# Antibody Fv variants against a PemK/MazF family toxin

The target is a type II toxin-antitoxin system PemK/MazF family toxin.

Target sequence: MEINSFDIVLCEFYFSNLNQSKKRPVLVFKNNLPFDDFIAIPISSKIEKMSNDEILIELKNFENGSIPVKSKLILRKTFVVSKSSVIKKYGTVKEDFFKYTKKQFCKYFEC

Starting Fv, numbered sequentially along each chain: VH: QVQLVQSGAEVKKPGASVKVSCKASGYIHANYFVHWVRQAPGQGLEWMGYIFPILGITKYNEKFKGKATMTSDTSASTAYMELSSLRSDDTAVYYCARPEAFISSLAYWGQGTTVTVSS VL: DIVMTQSPSTLSASVGDRVTITCKASQSVDDEVAWYQQKPGKAPKLLISDEGELESGVPSRFSGSGSGTEFTLTISSLQPDDFATYFCQQLYSLPLTFGQGTKLEIK

A model of the two together, with the target as the first chain:
């Protein structure tokens, strides 16, 4: 499965000591890291409380595809993940939304 | 297996500087944040800041801005923290630590580097 | 800055006891609290992640609970290896802050 910046994908993670897995939607922030890794911003449907490092994401922000419910990007919880963890592609966000996200990311992390 | 190995203990006089190293193995150093945490003798833990080498991101706790300088050498898989203009109250154990996500619990810790500042 | 306040500062207990350590945040941190154990001369060891998960190799007698401003670490049946200092940490807002620590001593 080809993974590009702007993509919204579903990742599956396994916990070794529990032999369980969790599935988490993410925004692909930067791809093509060594060893087929990418930088991912996690998405949560828990939007009741919003902090200044969290960005609303909803259907109007998609160029293609969608997510099931209005959600948020959690910039502080950004992480590195292997492309092999991707099980599904939900779609791609609009370029202006990605540019906004990148601006907010660098405001939070000072890049 | 993930491992962080820090440089050895340092004894310094007031006004000097010190550079602590944190060498990573068992993972791609450039792909992960490295946090720095200090612990003064008999005291609790204090977050100093982080560095993320692949994006060139650094962030300092305001308390340590101007005191600490964090850098990395990705070819050597090593993070550094330099403390300048040392004072006796900079005496502490300094830890490097690595989270799984950028801002998350610190799953891996170096053994600590004791910096002693005395006249 | 978010202040994390632990109680008690020192706790005396016997092997086999159930012990509880409390950490209060000065404002809501959702559920983003981690717990660490530290023995003298050693680095802290992560026990409970900020996602509430028990870390690999940590005995199941350790558990964490709470949300918002109040969090607890529980040891269901205290073992000799558990006498140490415990720290909470909030991971919701920068600067990241730790509680002042709770020293768990043998009675």
């Amino acid at each position: 499965m080809e993974i590009n910046s702007f993509d919204i994908v579903l990742c599956e993670f396994y916990f070794s000591n529990l032999n369980q897995s969790k599935k988490r939607p993410v925004l692909v922030f930067k791809n093509n890291l060594p060893f087929d890794d990418f930088i991912a911003i996690p998405i949560s449907s828990k939007i009741e409380k919003m902090s200044n490092d969290e960005i609303l994401i909803e259907l109007k922000n998609f160029e293609n595809g969608s997510i099931p419910v209005k959600s948020k990007l959690i910039l502080r919880k950004t992480f590195v993940v292997s492309k092999s963890s991707v099980i599904k592609k939900y779609g791609t966000v609009k370029e202006d939304f990605f540019k906004y996200t990148k601006k907010q990311f660098c405001k939070y992390f000072e890049c | 297996q993930v491992q962080l190995v820090q440089s050895g203990a340092e004894v310094k006089k007031p006004g000097a500087s010190v550079k602590v190293s944190c060498k990573a193995s068992g993972y791609i150093h450039a792909n992960y944040f490295v946090h720095w945490v200090r612990q003064a003798p008999g005291q609790g833990l204090e977050w100093m800041g982080y560095i993320f080498p692949i994006l060139g991101i650094t962030k300092y706790n305001e308390k340590f801005k101007g005191k600490a300088t964090m850098t990395s050498d990705t070819s050597a898989s090593t993070a550094y923290m330099e403390l300048s203009s040392l004072r006796s109250d900079d005496t502490a154990v300094y830890y490097c630590a690595r989270p799984e996500a950028f801002i998350s619990s610190l799953a891996y810790w170096g053994q600590g580097t004791t910096v002693t500042v005395s006249s | 800055d978010i202040v994390m306040t632990q109680s008690p500062s020192t706790l005396s207990a016997s092997v086999g006891d159930r012990v509880t350590i409390t950490c209060k945040a000065s404002q809501s941190v959702d559920d983003e609290v981690a717990w660490y154990q530290q023995k003298p001369g050693k680095a802290p060891k992560l026990l409970i992640s900020d996602e509430g998960e028990l870390e690999s190799g940590v005995p199941s007698r350790f558990s964490g609970s709470g949300s918002g401003t109040e969090f607890t670490l529980t040891i269901s049946s205290l073992q000799p290896d558990d006498f140490a200092t415990y720290f909470c940490q909030q991971l919701y807002s920068l600067p990241l802050t730790f509680g002042q620590g709770t020293k768990l001593e043998i009675k």

All structures and binding outcomes described here are computed, not measured.

## 1. VL Y92F

VL Y92F leaves predicted affinity about level with the starting Fv, which is the template until a mutant improves on it. In CDR-L3, the tyrosine rests against target S51 and R76, while phenylalanine keeps only R76. The hydroxyl appears dispensable.

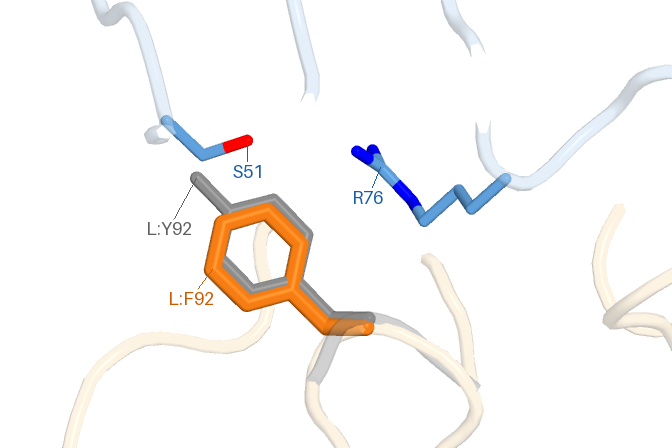
VL Y92F, with the old side chain in gray, the new one in orange and target S51 and R76 in blue. Each close-up shows one of several predicted models, with close polar atoms joined by dashes; the text counts only contacts that most of the models share.

## 2. VL E32Y

Predicted binding is weaker with VL E32Y. The CDR-L1 glutamate forms salt bridges with target R76 and K77, whereas tyrosine merely lies against R76. Contacts from VH I57 to target F105 and VL Y92 to target R76 also disappear. This basic patch probably needs an acidic partner.

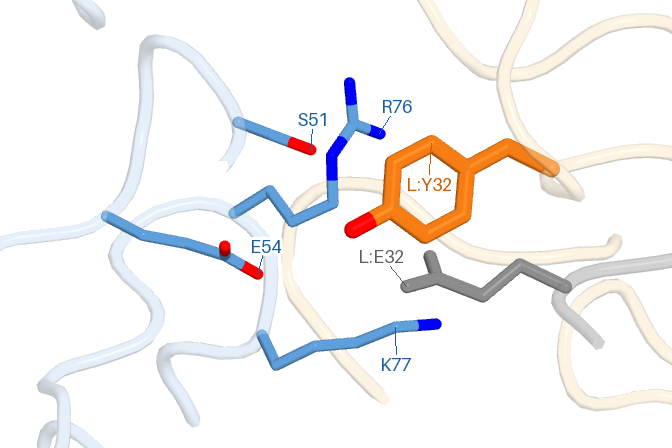
VL E32Y with target S51, E54, R76 and K77.

## 3. VL E53D

VL E53D is predicted to be tolerated, without a gain. The shorter CDR-L2 acid keeps the salt bridge to target K22 and adds contact with target F15, suggesting that either length can supply the charge.

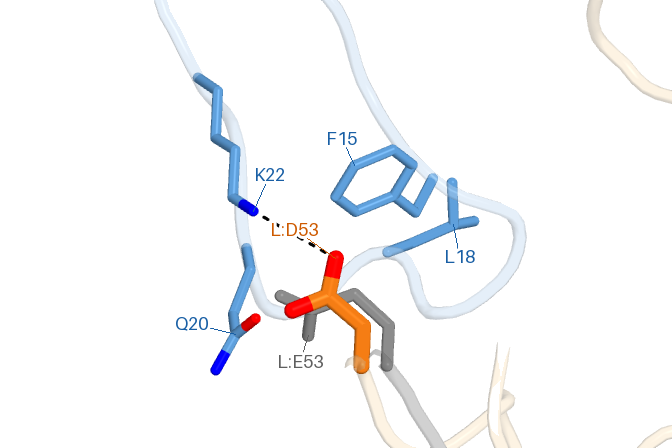
VL E53D with target F15, L18, Q20 and K22.

## 4. VH A101S + VL Y92K

Predicted affinity is essentially unchanged by VH A101S + VL Y92K. In CDR-H3, serine keeps alanine's contact with target K77 and adds F79. The VL lysine replaces tyrosine's packing with a hydrogen bond to target S51, but brings positive charge near target R76. VH I57 loses contact with target F105. These changes may offset one another.

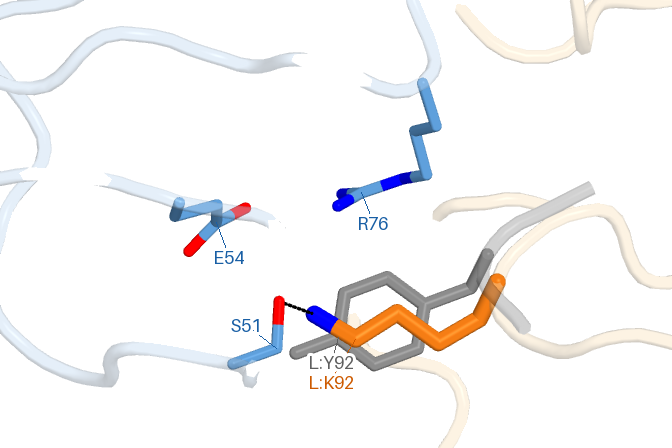
VL Y92K with target S51, E54 and R76.

## 5. VH I28T + VL L54V

VH I28T + VL L54V is expected neither to help nor to hurt. Threonine in CDR-H1 gives up isoleucine's contact with target F35, while VL position 54 in CDR-L2 has no lasting target contact in either form. The F35 contact seems to contribute little.

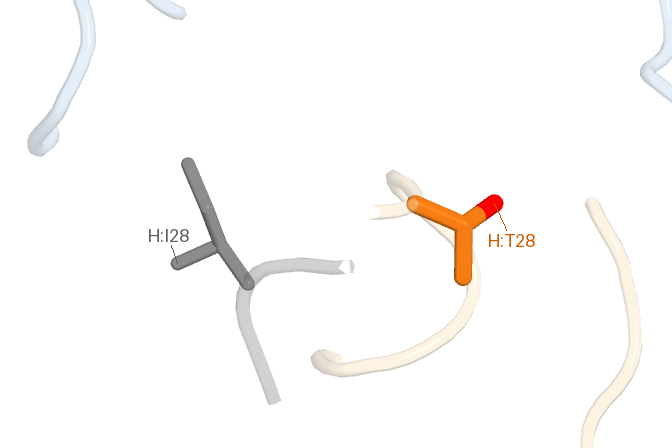
VH I28T, with the old binder overlaid on the new pose and no target residue near enough to draw.

## 6. VH F102I

Predicted affinity is higher with VH F102I, and this mutant becomes the template. The CDR-H3 isoleucine retains the backbone hydrogen bond to target T78 and packing against T78 and F109, but gives up F79 and F105. VH F33 moves from target F109 to F79, VH I103 moves from target F109 to Y108, and VH K59 stops packing against target E110. A smaller side chain may let its neighbors settle better on this aromatic surface.

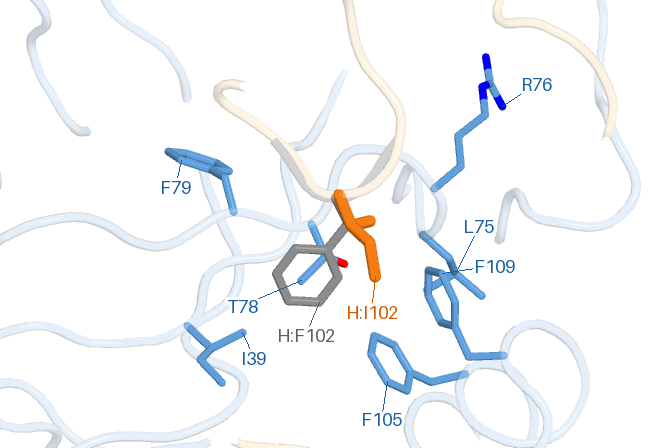
VH F102I with target residues including T78, F79, F105 and F109.

## 7. VH I57F + VL S56N

The VH I57F + VL S56N mutant is expected to be a weaker binder. In CDR-H2, phenylalanine touches target F105, F109 and C111, as isoleucine does. In CDR-L2, asparagine stays against target N17 but loses serine's hydrogen bond to target S16. VH I103 also leaves target Y108. Either the added bulk or the missing bond could be responsible.

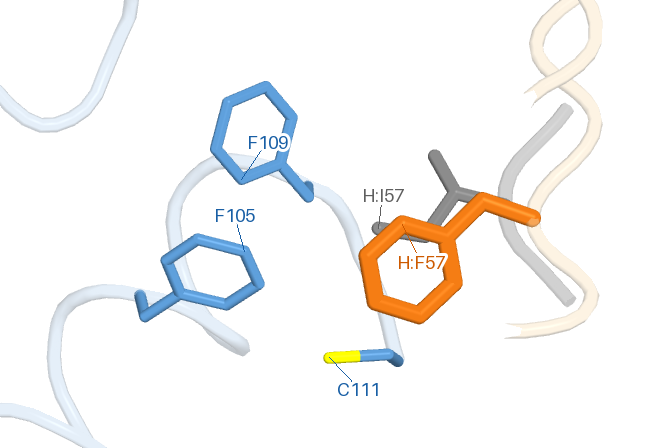
VH I57F with target F105, F109 and C111.

## 8. VH I103L + VL L91Y

VH I103L + VL L91Y is predicted to be severely damaging. The CDR-H3 leucine preserves the backbone hydrogen bonds to target R76 and K77 but loses Y108. In CDR-L3, VL L91 grazes target R76 and K77, and tyrosine grazes only K77.

The salt bridge from VL D50 to target K77 breaks, and packing is lost from VH F33 to target F79 and VH I57 to target F109. New contacts with target R76, F105 and E110 do not compensate. Crowding near target K77 is plausible, but neither mutation is tested alone.

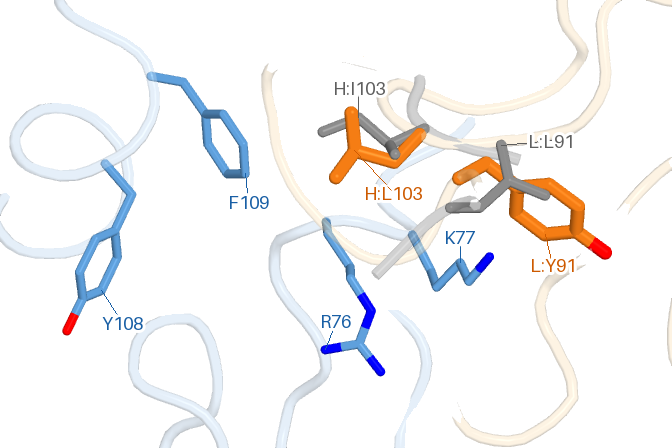
VH I103L + VL L91Y with target R76, K77, Y108 and F109.

## 9. VL Y92R

VL Y92R gives stronger predicted binding and joins VH F102I in the template. Tyrosine in this background only brushes target S51, whereas arginine lies against target R76. Arginine side chains can stack despite their like charges, which may contribute, although the contacts do not clearly explain the gain.

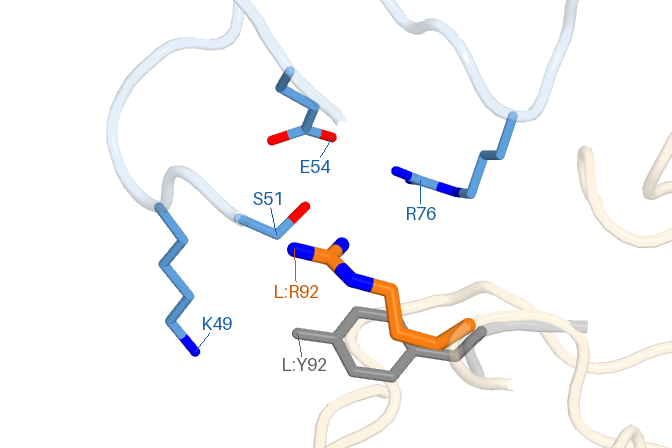
VL Y92R with target K49, S51, E54 and R76.

## 10. VH H29F

Predicted affinity is much lower with VH H29F. The CDR-H1 histidine lies along target V80, V81 and S82, but phenylalanine holds no stable contact and the pose shifts. VH Y32, F33 and A101 lose target V80, F79 and K77, respectively. Gains from VH N31 to target D37 and V80, and a salt bridge from VL R92 to target E54, are insufficient. The smaller, polar ring may help position the loop.

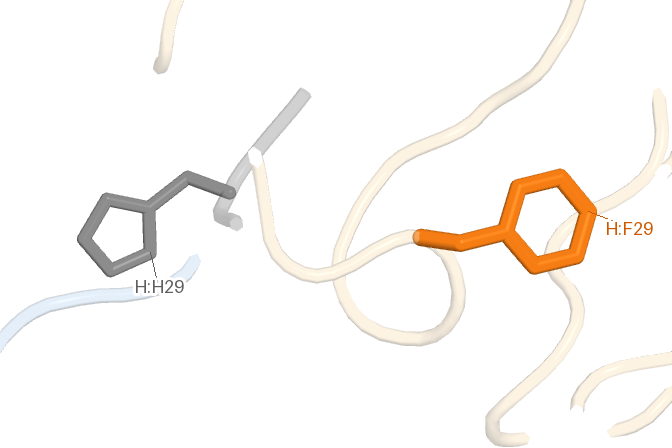
VH H29F, with the old binder overlaid on the new pose and no target residue near enough to draw.

## 11. VH Y50W

VH Y50W is expected to hurt binding. Both rings at this CDR-H2 position meet target F109, but VH Y32 loses its contact with target V80. The larger indole may disturb nearby packing without adding anything useful.

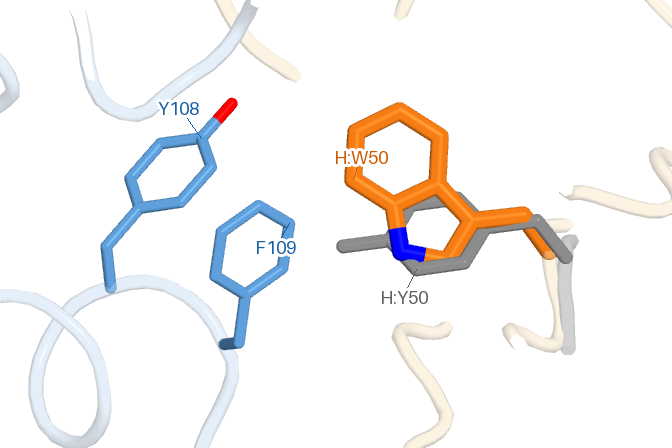
VH Y50W with target Y108 and F109.

## 12. VL R92K

Predicted binding is about the same with VL R92K, so the template keeps arginine. Lysine trades packing against target R76 for a hydrogen bond to target S51, with its charge still near R76. The two arrangements appear comparable in this background.

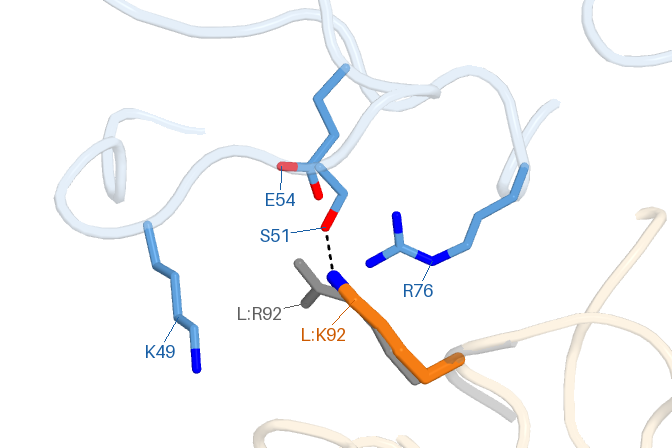
VL R92K with target K49, S51, E54 and R76.

## 13. VL L91W

VL L91W lowers predicted affinity. Leucine and tryptophan both make only glancing contact with target R76 and K77, so the contacts leave the loss unexplained. Together with mutant 8, this suggests that aromatic bulk fits poorly here.

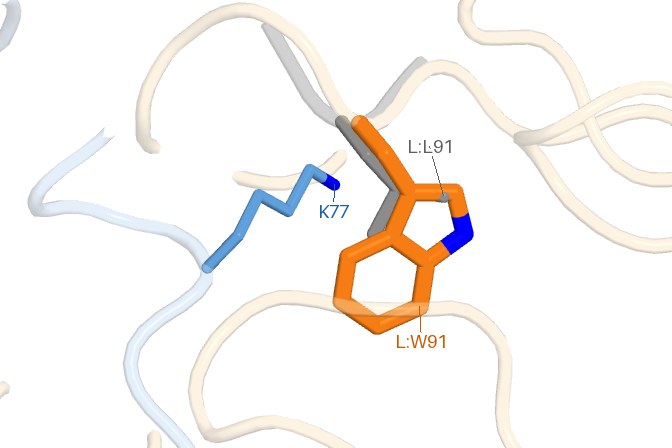
VL L91W with target K77.

## 14. VH Y50I

VH Y50I is predicted to be tolerated but is not retained. Isoleucine loses tyrosine's contact with target F109, and VH I103 leaves target Y108. Meanwhile VH Y32, I54 and L55 gain target L33, K30 and F29, respectively. The position seems to accept a smaller residue more readily than a larger one.

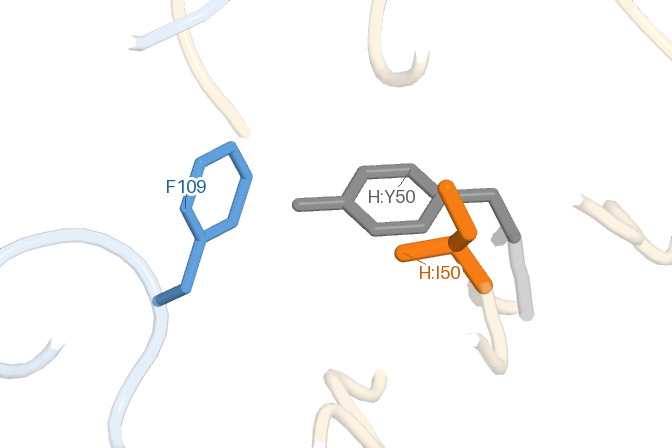
VH Y50I with target F109.

## 15. VH I102P + VH I103Q

VH I102P + VH I103Q is predicted to be advantageous, and both mutations enter the template. The pose shifts, and these CDR-H3 positions give up their backbone hydrogen bonds to target R76, K77 and T78. Proline sits against target F13 and F79 instead of T78 and F109. Glutamine leaves target R76 and Y108 and only skims F15.

VH N31 gains a hydrogen bond to target D37 and contact with V80, and VH F33 returns from target F79 to F109. VH Y32 and F52 lose target V80 and I39, respectively. Proline may constrain the loop in a favorable shape, but the gain can be assigned only to the pair.

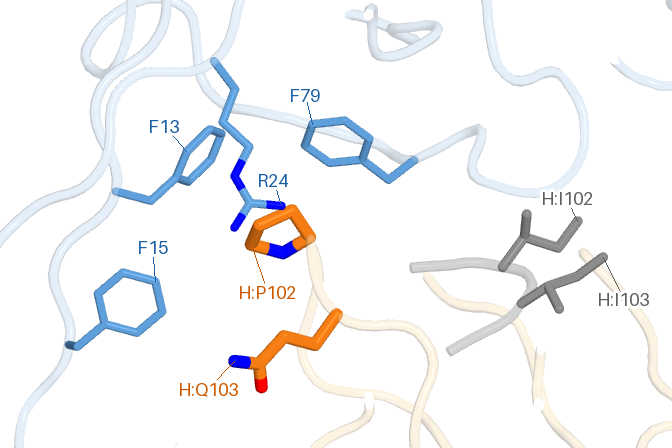
VH I102P + VH I103Q with target F13, F15, R24 and F79, the old binder overlaid on the new pose.

## 16. VL E55L

VL E55L makes little difference to predicted affinity. The CDR-L2 glutamate has no persistent target contact, while leucine reaches target N17 and L18. Target K77 switches its salt bridge from VL E32 to VL D50. VH I54 and E100 gain target V80 and N17, respectively, but VH P102 loses target F13. The exchanges appear to balance.

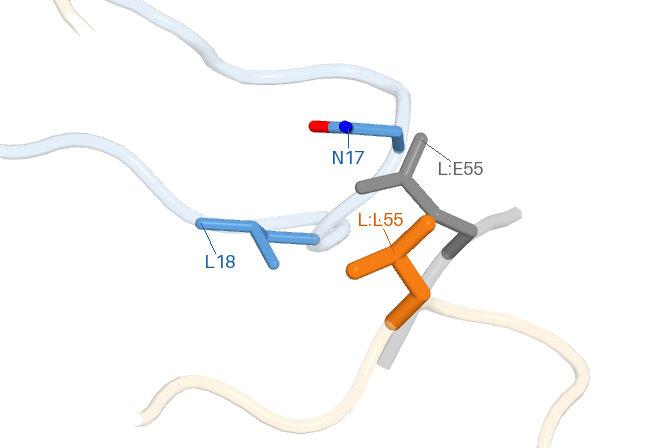
VL E55L with target N17 and L18.

## 17. VH P102A + VL E51D

The VH P102A + VL E51D mutant is expected to bind about as well as the template. Alanine exchanges proline's contacts with target F13 and F79 for the backbone hydrogen bond to T78 and contact with F109. The shorter CDR-L2 acid loses the salt bridge to target R24 and just brushes F15. Salt bridges to target E110 and K46 also break, possibly offset by new packing against target F109, C111 and K77.

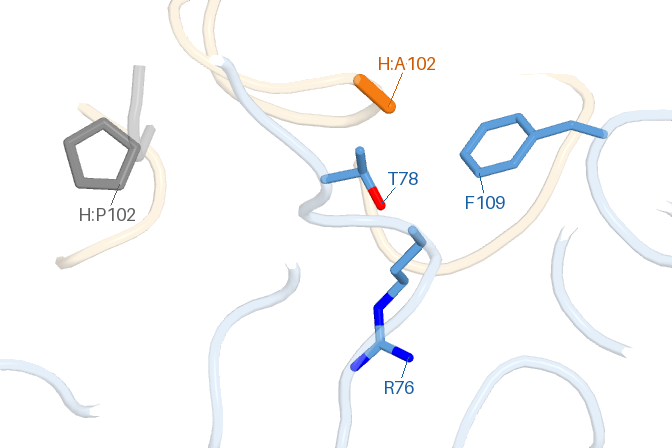
VH P102A with target R76, T78 and F109, the old binder overlaid on the new pose.

## 18. VL E55A

Predicted binding stays level with VL E55A, and the template is unchanged. Alanine lightly touches target S16, where glutamate has no stable partner. As with mutant 16, the charge here seems unnecessary.

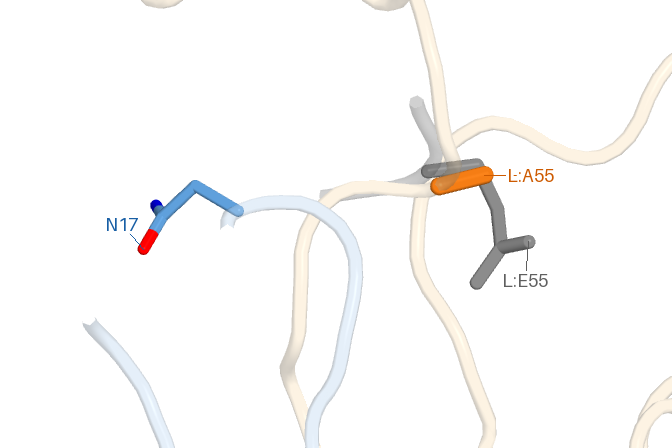
VL E55A with target N17.

## Best design and what the predictions favor

The best design carries VH F102P + VH I103Q + VL Y92R relative to the starting Fv, and its predicted binding is far stronger, with a confidently modelled interface.

Final sequence: VH: QVQLVQSGAEVKKPGASVKVSCKASGYIHANYFVHWVRQAPGQGLEWMGYIFPILGITKYNEKFKGKATMTSDTSASTAYMELSSLRSDDTAVYYCARPEAPQSSLAYWGQGTTVTVSS VL: DIVMTQSPSTLSASVGDRVTITCKASQSVDDEVAWYQQKPGKAPKLLISDEGELESGVPSRFSGSGSGTEFTLTISSLQPDDFATYFCQQLRSLPLTFGQGTKLEIK

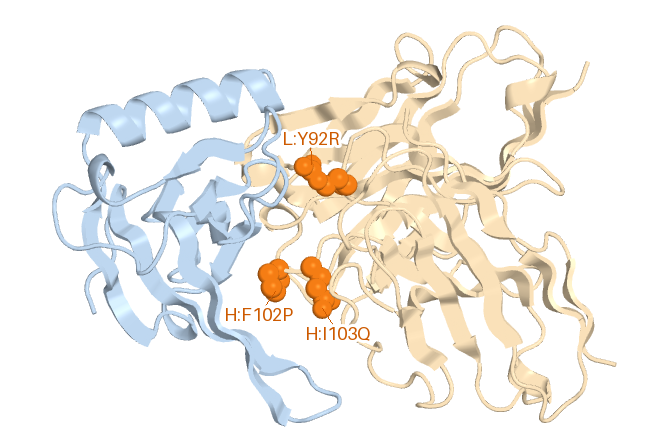
The final complex, with the target in pale blue, the binder in pale orange and side chains that differ from the start as orange spheres.

The predictions favor hydrophobic VH side chains over the target's nonpolar surface. VH F33, L55 and I57 together cover target I39, F105 and F109, while VH F52 and I54 meet target V80 and L33. Compact CDR-H3 residues, VH A101 and P102, sit on target F79, with the proline's benefit seen alongside VH Q103. VH N31 and K59 add polar links to target D37 and E110.

In VL, the favored design sets acids against basic residues: VL D31 with target K46, VL E32 with target R76 and K77, VL E51 with target R24, and VL E53 (or aspartate) with target K22. Arginine is favored at VL 92, where it reaches target S51 and E54 in the final pose, and lysine is comparable where directly tested against it. VL 55 is permissive.

The predictions chiefly disfavor added aromatic bulk. VH H29F, VH Y50W, VL E32Y and VL L91W each lower predicted affinity, as do the pairs containing VH I57F or VL L91Y.